Biochemist: The target is a bacterial glutaredoxin family protein: MDKKIKMYALSTCIYCQNAKAWFADKNIEYDCVDVDLLEEGKKFSVLKEIKEKVGMVSFPTIFIGDTVIKGYQPEHYKEALGL

The starting binder is an antibody Fv: VH: DVQLQESGPSLVKPSQTLSLTCSVTGDSITLGAWSWIRKFPGNRLEYMGYVDYNGRTHYNPSLKSRISITRDTSKNQYYLDLNSVTTEDTATYYCANGLLEYWGQGTLVTVSA VL: DIVLTQSPATLSVTPGNSVSLSCRASQSVLNNLHWYQQKSHESPRLLIKFASTRESGIPSRFSGSGSGTDFTLSINSVETEDFGMYFCQQFRGLPLTFGGGTKLEIK

Where does it sit?

Structural biologist: Against target loops bearing Leu10 to Cys13, Val57 to Phe59 and Tyr72, and helical residues including Ile14, Tyr15, Gln17, Asn18, Ala21, Lys43 and Leu47. Binder residues carry HC or LC for heavy or light chain, numbered sequentially along each; unlabelled residues are the target's. Every structure and outcome here is computed, with no affinity measurements behind it.

Biochemist: HC Tyr53 in CDR-H2 packs against Leu10, Ser58 and Phe59 and hydrogen-bonds to the Phe59 backbone. LC Leu30 in CDR-L1 touches Ala21 and Asp25. Do HC p.Tyr53Asn and LC p.Leu30His together compromise predicted binding?

Structural biologist: Yes, they do. No reliable pose emerges. Both trade hydrophobic surface for polarity, and either could be responsible.

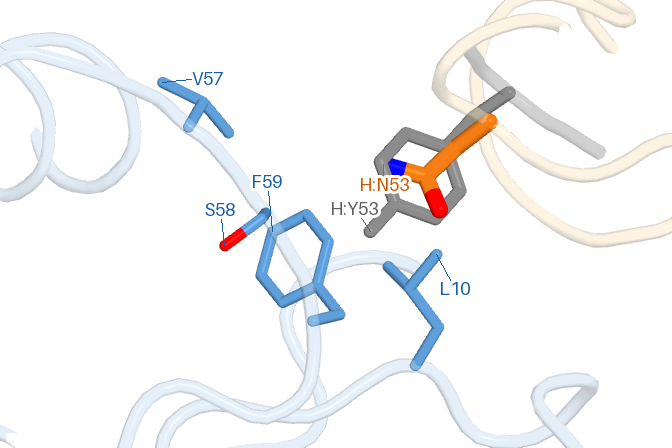
HC p.Tyr53Asn beside Leu10, Val57, Ser58 and Phe59, with the old side chain gray, the new one orange and target residues blue. Here and below, any dashes link polar atoms that lie close in one sampled model; the text goes by what most predictions agree on, which may be fewer bonds.

Biochemist: Does HC p.Tyr53Met alone, replacing that same ring and hydrogen bond, weaken or strengthen modelled binding?

Structural biologist: It weakens it, and the pose is again uncertain. Methionine is hydrophobic but has neither a flat ring nor a hydroxyl, so greasiness alone seems insufficient.

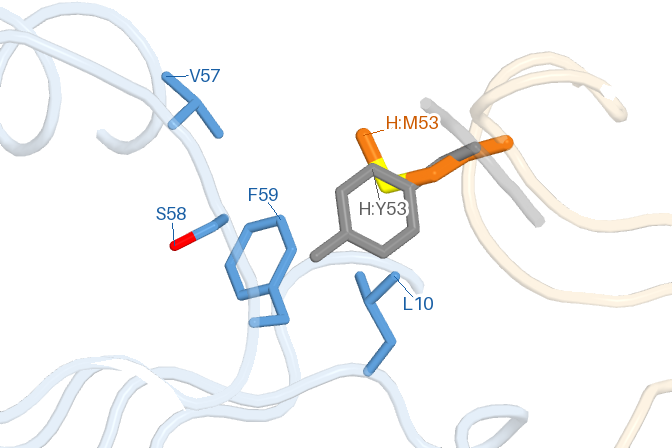
HC p.Tyr53Met with Leu10, Val57, Ser58 and Phe59.

Biochemist: HC Leu31 in CDR-H1 rests against Lys43 and Leu47. How would you describe the predicted impact of HC p.Leu31Tyr?

Structural biologist: Strongly negative, most likely. The complex cannot be placed with confidence, but tyrosine may be too bulky for the space leucine occupies.

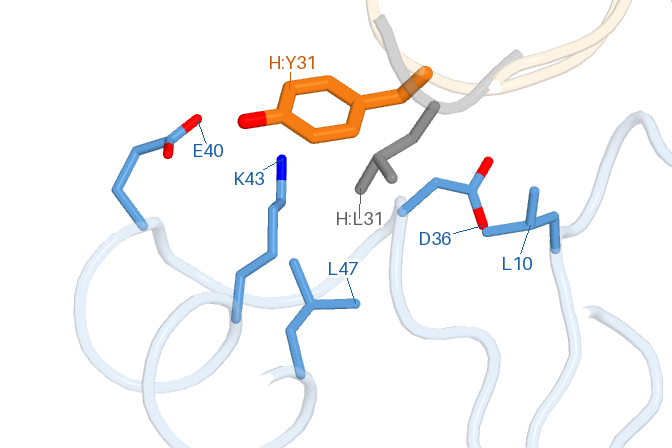
HC p.Leu31Tyr laid onto the earlier design's pose, with Leu10, Asp36, Glu40, Lys43 and Leu47.

Biochemist: Nearby, HC Ala33 only grazes Thr12. Should HC p.Ala33Tyr be considered a predicted downgrade?

Structural biologist: No, a large upgrade, and it becomes the parent sequence. The ring packs against Thr12, Cys13 and Tyr15, while the residue's backbone hydrogen-bonds to Thr12. HC Tyr50 gains a hydrogen bond to Tyr15. Filling space that alanine leaves empty probably outweighs a new like-charge approach between HC Asp27 and Glu40.

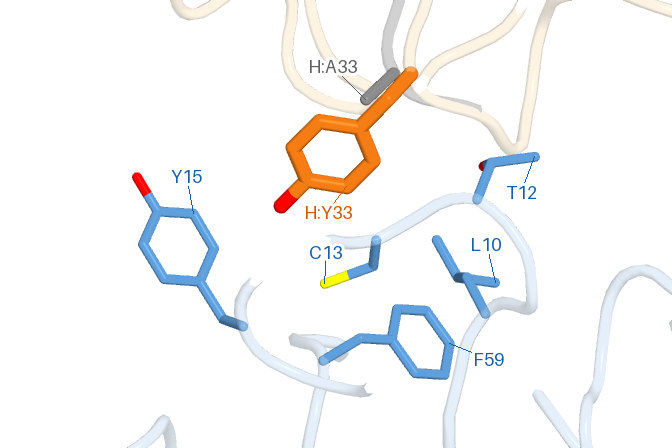
HC p.Ala33Tyr with Leu10, Thr12, Cys13, Tyr15 and Phe59.

Biochemist: HC Gly98 in CDR-H3 also brushes Thr12. Does HC p.Gly98Arg compromise predicted binding relative to the new parent sequence?

Structural biologist: Yes, severely. Arginine adds no real contact. The HC Asp27 repulsion goes, but so do the HC Tyr33 bond to Thr12 and HC Leu31's packing on Leu47. The long side chain may displace neighboring loops.

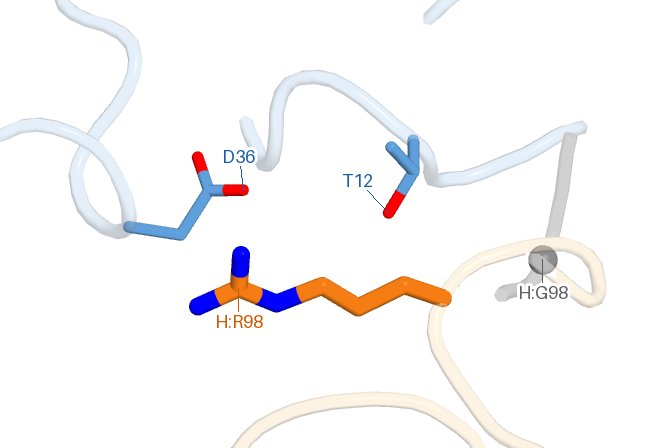
HC p.Gly98Arg with Thr12 and Asp36.

Biochemist: HC p.Tyr53Phe removes just the hydroxyl from the residue that bonds to Phe59. Is binding expected to weaken or strengthen?

Structural biologist: To weaken. The ring still packs against Leu10, Ser58 and Phe59, but the hydrogen bond disappears, suggesting that the hydroxyl itself contributes.

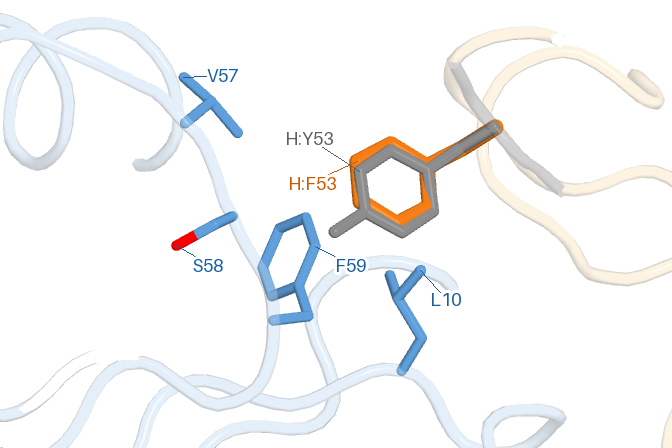
HC p.Tyr53Phe with Leu10, Val57, Ser58 and Phe59.

Biochemist: HC Gly32 hardly reaches Thr12, while HC Leu99 in CDR-H3 lies against Thr12, Ile14 and Gln17. What is the modelled impact of HC p.Gly32Leu with HC p.Leu99Met?

Structural biologist: Very negative, with no dependable pose. Replacing glycine could strain CDR-H1, or methionine could fit less snugly; the pair doesn't tell us which.

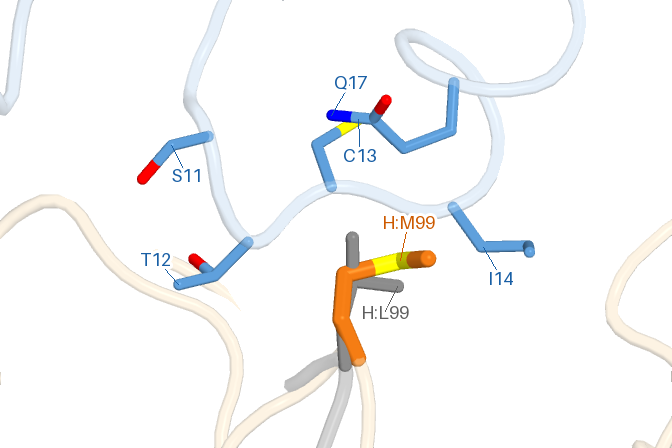
HC p.Leu99Met with Ser11, Thr12, Cys13, Ile14 and Gln17.

Biochemist: Take HC p.Leu31Ile, at the Lys43 and Leu47 contact, with LC p.Leu96Phe, where CDR-L3 skims Ile14. Is that a predicted downgrade?

Structural biologist: Yes, a large one. HC Ile31 keeps both contacts and adds Leu10, and LC Phe96 packs on Ile14. Yet HC Tyr33 loses its bond and packing with Thr12, which may matter more than those gains.

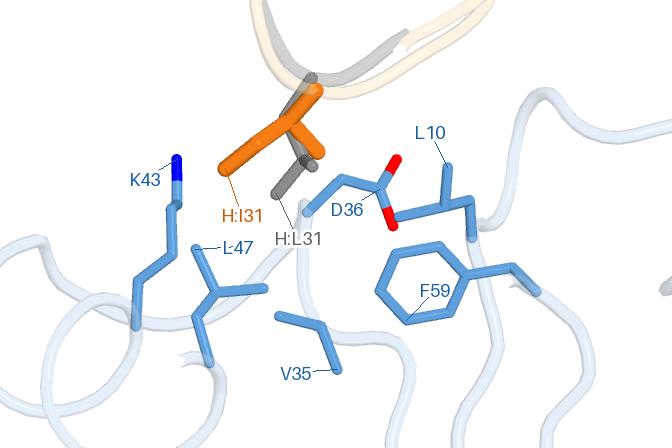
HC p.Leu31Ile with Leu10, Val35, Asp36, Lys43, Leu47 and Phe59.

Biochemist: LC Asn32 in CDR-L1 hydrogen-bonds to Asn18, and LC Phe91 in CDR-L3 packs on Gln17. Do LC p.Asn32Leu and LC p.Phe91Asn compromise modelled binding?

Structural biologist: No, they improve it, and both join the parent sequence. LC Leu32 covers Gln17, Asn18 and Ala21. LC Asn91 packs on and hydrogen-bonds to Gln17, and its backbone bonds to Asn18. HC Leu99 gains Cys13, LC Leu96 settles against Ile14, and the HC Asp27 repulsion disappears. Exchanging polar and hydrophobic roles seems to suit this helix, though neither substitution can take sole credit.

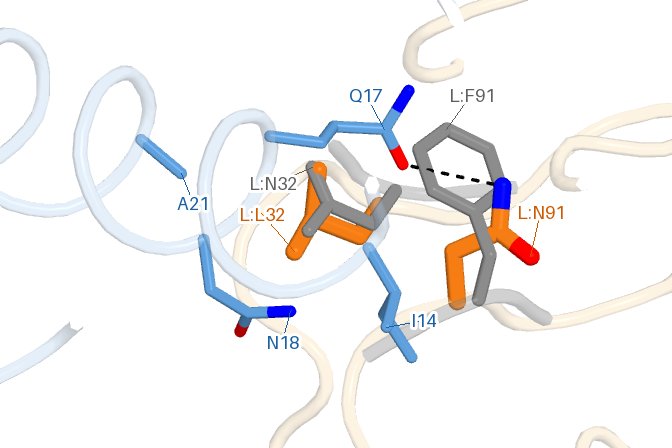
LC p.Asn32Leu and LC p.Phe91Asn with Ile14, Gln17, Asn18 and Ala21.

Biochemist: HC Tyr53 still holds Leu10, Ser58 and Phe59. Does HC p.Tyr53Leu weaken or strengthen predicted binding?

Structural biologist: It weakens it greatly. Leucine keeps Leu10 and Phe59 but loses Ser58 and the hydrogen bond. Although HC Tyr50 picks up Ile14, other heavy-chain contacts with Leu47, Tyr15 and Cys13 slip, as though the tyrosine helps seat the whole chain.

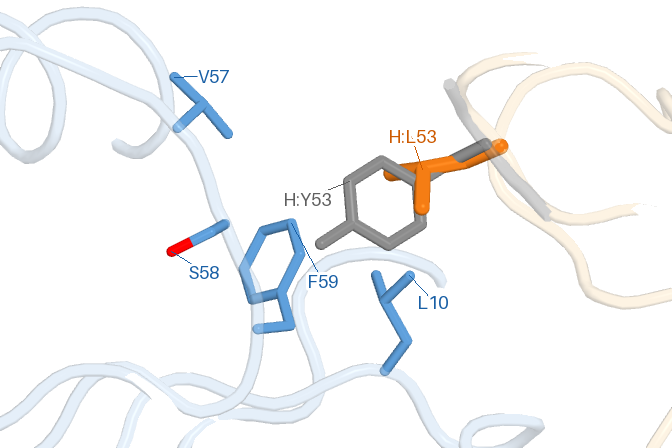
HC p.Tyr53Leu with Leu10, Val57, Ser58 and Phe59.

Biochemist: HC Tyr50 in CDR-H2 hydrogen-bonds to Tyr15. How would you describe the expected effect of HC p.Tyr50Asp?

Structural biologist: Sharply negative. Aspartate still bonds to Tyr15, and contacts appear elsewhere, including HC Asn54 with the Val57 backbone. But HC Tyr33 releases Thr12, and LC Arg92 loses a bond to Asn18. Reaching Tyr15 with a shorter, charged side chain may shift the interface.

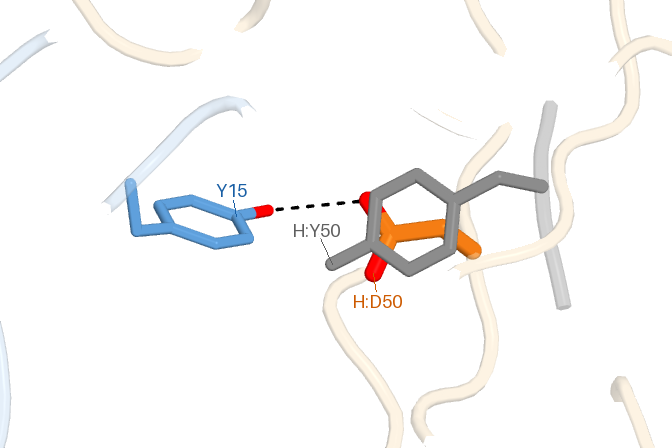
HC p.Tyr50Asp with Tyr15.

Biochemist: HC Leu99 now touches Thr12, Cys13, Ile14 and Gln17. Would HC p.Leu99Phe count as a predicted downgrade?

Structural biologist: Yes, a substantial one. Phenylalanine keeps only Thr12 and Gln17, and HC Leu31 loses Leu47, though LC Asn91 gains Ile14. A rigid ring probably follows this surface less well than branched leucine.

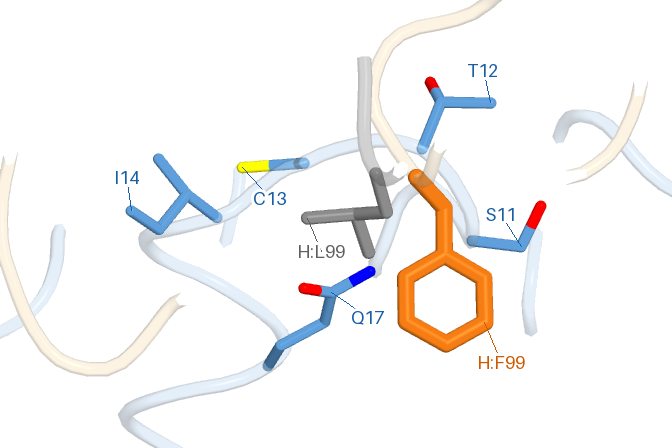
HC p.Leu99Phe with Ser11, Thr12, Cys13, Ile14 and Gln17.

Biochemist: Now HC p.Tyr53Leu, at the Phe59 contact, comes with LC p.Gly93Glu, where CDR-L3 lightly touches Ile14. Does this compromise predicted binding?

Structural biologist: Yes, heavily. Leucine again lacks Ser58 and the hydrogen bond, and glutamate finds no stable partner. Since the leucine alone fares very poorly, glutamate's own effect is unclear.

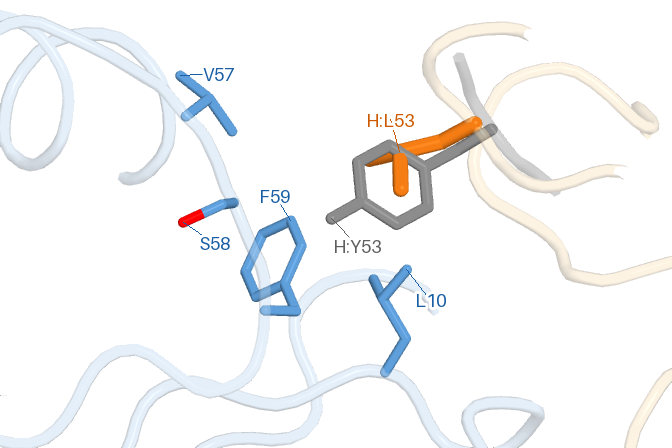
HC p.Tyr53Leu with the target's Leu10, Val57, Ser58 and Phe59.

Biochemist: Neither HC Thr30 in CDR-H1 nor HC His58 in CDR-H2 steadily contacts the target. Do HC p.Thr30Glu and HC p.His58Tyr weaken or strengthen computed binding?

Structural biologist: They strengthen it, and both enter the parent sequence. Neither new residue makes a lasting target contact, so the contacts don't explain the gain.

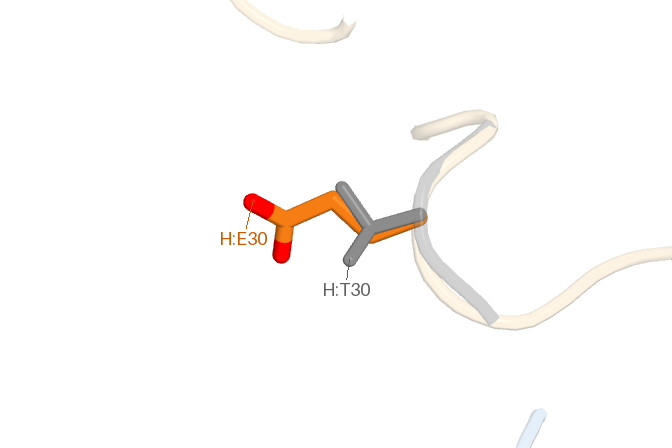
HC p.Thr30Glu, with no target residue close enough to draw.

Biochemist: LC His34 in CDR-L1 sits just within reach of Gln17. What impact is predicted for LC p.His34Leu?

Structural biologist: Negligible, most likely, so the parent sequence stands. Leucine makes no consistent target contact; LC Leu30 gains Ala21 while HC Leu31 loses Leu47. The position seems peripheral.

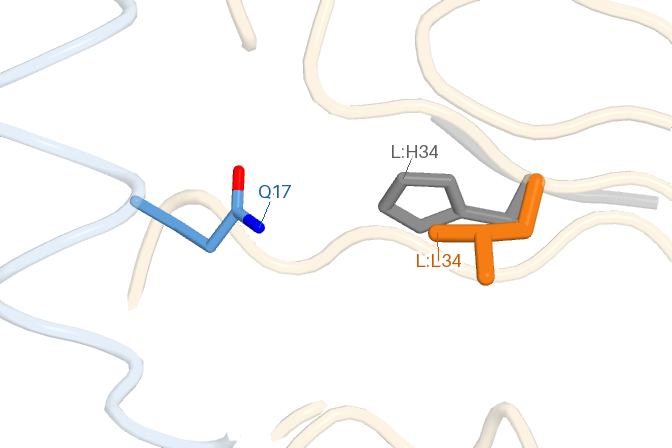
LC p.His34Leu with Gln17.

Biochemist: LC Asn91 bonds to Gln17 and Asn18, and LC Leu96 only skims Ile14 here. Is LC p.Asn91His with LC p.Leu96Glu a predicted downgrade?

Structural biologist: Yes, a steep one. Histidine keeps the backbone bond to Asn18 but abandons Gln17, and both new residues pack on Ile14. LC Arg92 loses its bond to Tyr72, HC Asn97 loses Thr12, and HC Leu99 loses Cys13. Losing Gln17 and placing a charge against hydrophobic Ile14 are both plausible costs.

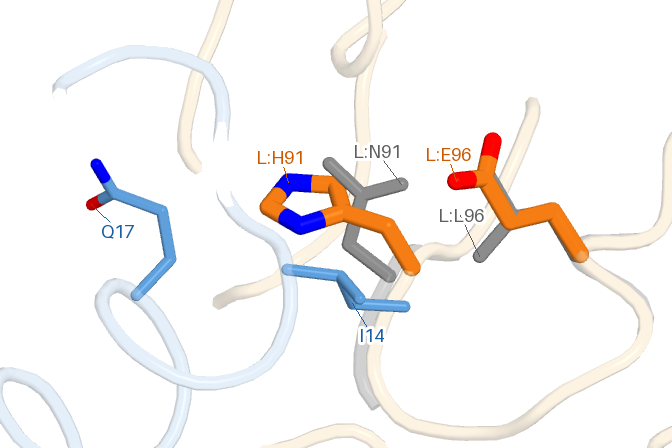
LC p.Asn91His and LC p.Leu96Glu with Ile14 and Gln17.

Biochemist: LC Asn31 in CDR-L1 grazes Ala21, and LC Leu94 in CDR-L3 lies against Ile14 and Tyr15. Do LC p.Asn31Asp and LC p.Leu94Phe compromise modelled binding?

Structural biologist: Yes, drastically, leaving no trustworthy pose. The ring might crowd Ile14 and Tyr15, or the charge might be unwelcome; I can't separate them.

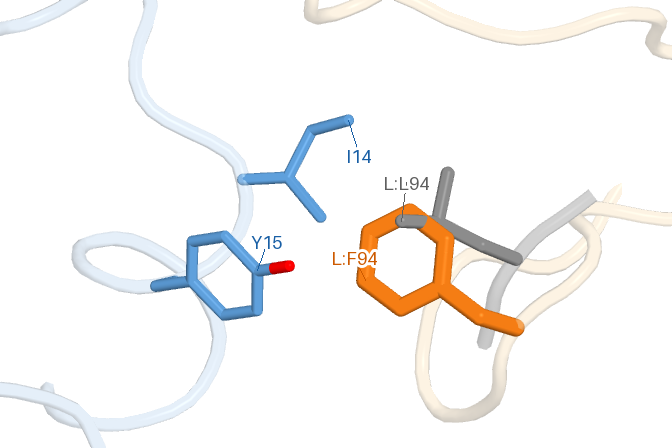
LC p.Leu94Phe with Ile14 and Tyr15.

Biochemist: HC p.Leu31Val alters the Lys43 and Leu47 contact, and HC p.Tyr53Trp the contact with Leu10, Ser58 and Phe59. Together, do they weaken or strengthen predicted binding?

Structural biologist: They weaken it greatly. Valine touches Leu10 and Asp36 instead, and tryptophan keeps the packing without the hydrogen bond. HC Tyr33 loses its Thr12 packing, and HC Leu99 loses Cys13 and Ile14. Either size change could be unseating the heavy chain.

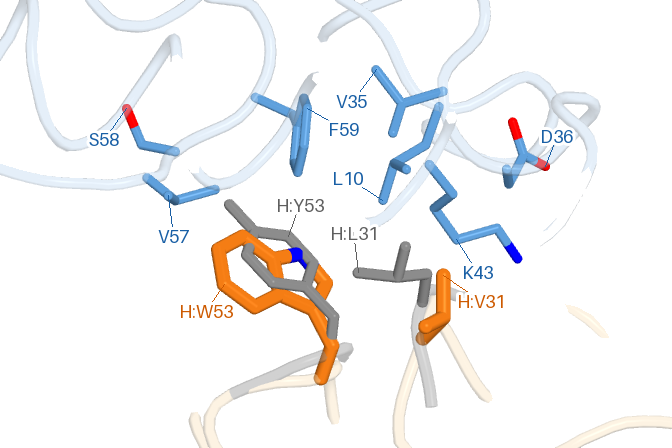
HC p.Tyr53Trp and HC p.Leu31Val with Leu10, Val35, Asp36, Lys43, Val57, Ser58 and Phe59.

Biochemist: Which design comes out best overall?

Structural biologist: The one carrying HC p.Thr30Glu, HC p.Ala33Tyr, HC p.His58Tyr, LC p.Asn32Leu and LC p.Phe91Asn. It is predicted to bind far better than the start, with a confidently modelled interface: VH: DVQLQESGPSLVKPSQTLSLTCSVTGDSIELGYWSWIRKFPGNRLEYMGYVDYNGRTYYNPSLKSRISITRDTSKNQYYLDLNSVTTEDTATYYCANGLLEYWGQGTLVTVSA VL: DIVLTQSPATLSVTPGNSVSLSCRASQSVLNLLHWYQQKSHESPRLLIKFASTRESGIPSRFSGSGSGTDFTLSINSVETEDFGMYFCQQNRGLPLTFGGGTKLEIK

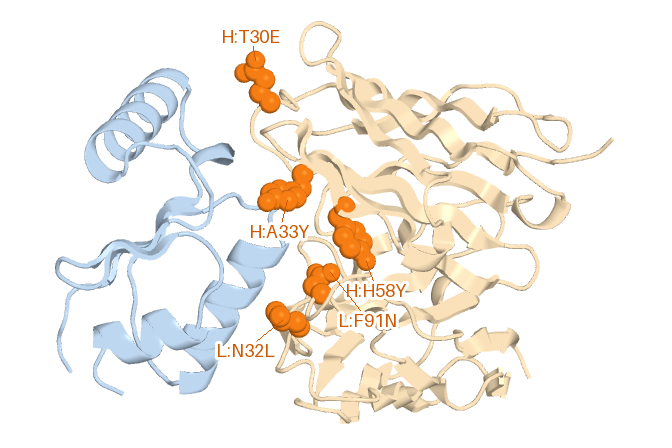
The whole final complex, with the target pale blue, the binder pale orange and side chains that differ from the start as orange spheres.

Biochemist: So what does this target want from a binder?

Structural biologist: The predictions favor close coverage of Thr12 through Tyr15: tyrosine at HC 33, the clearest gain, tyrosine at HC 50 bonding to Tyr15, and leucines at HC 99 and LC 94. HC 53 does best as tyrosine, offering both a ring and a hydroxyl to the Phe59 loop, and HC 31 as leucine against Lys43 and Leu47. Around Gln17 and Asn18, they favor hydrophobic LC Leu32 paired with hydrogen-bonding LC Asn91, alongside LC Phe50 on Gln17 and LC Arg92 bonding to Asn18 and Tyr72. HC Glu30 and HC Tyr58 are favored together, for unclear reasons.

They argue against aromatic rings at HC 31 or HC 99, arginine at HC 98, aspartate at HC 50, and new contacts that cost HC Tyr33 its hold on Thr12.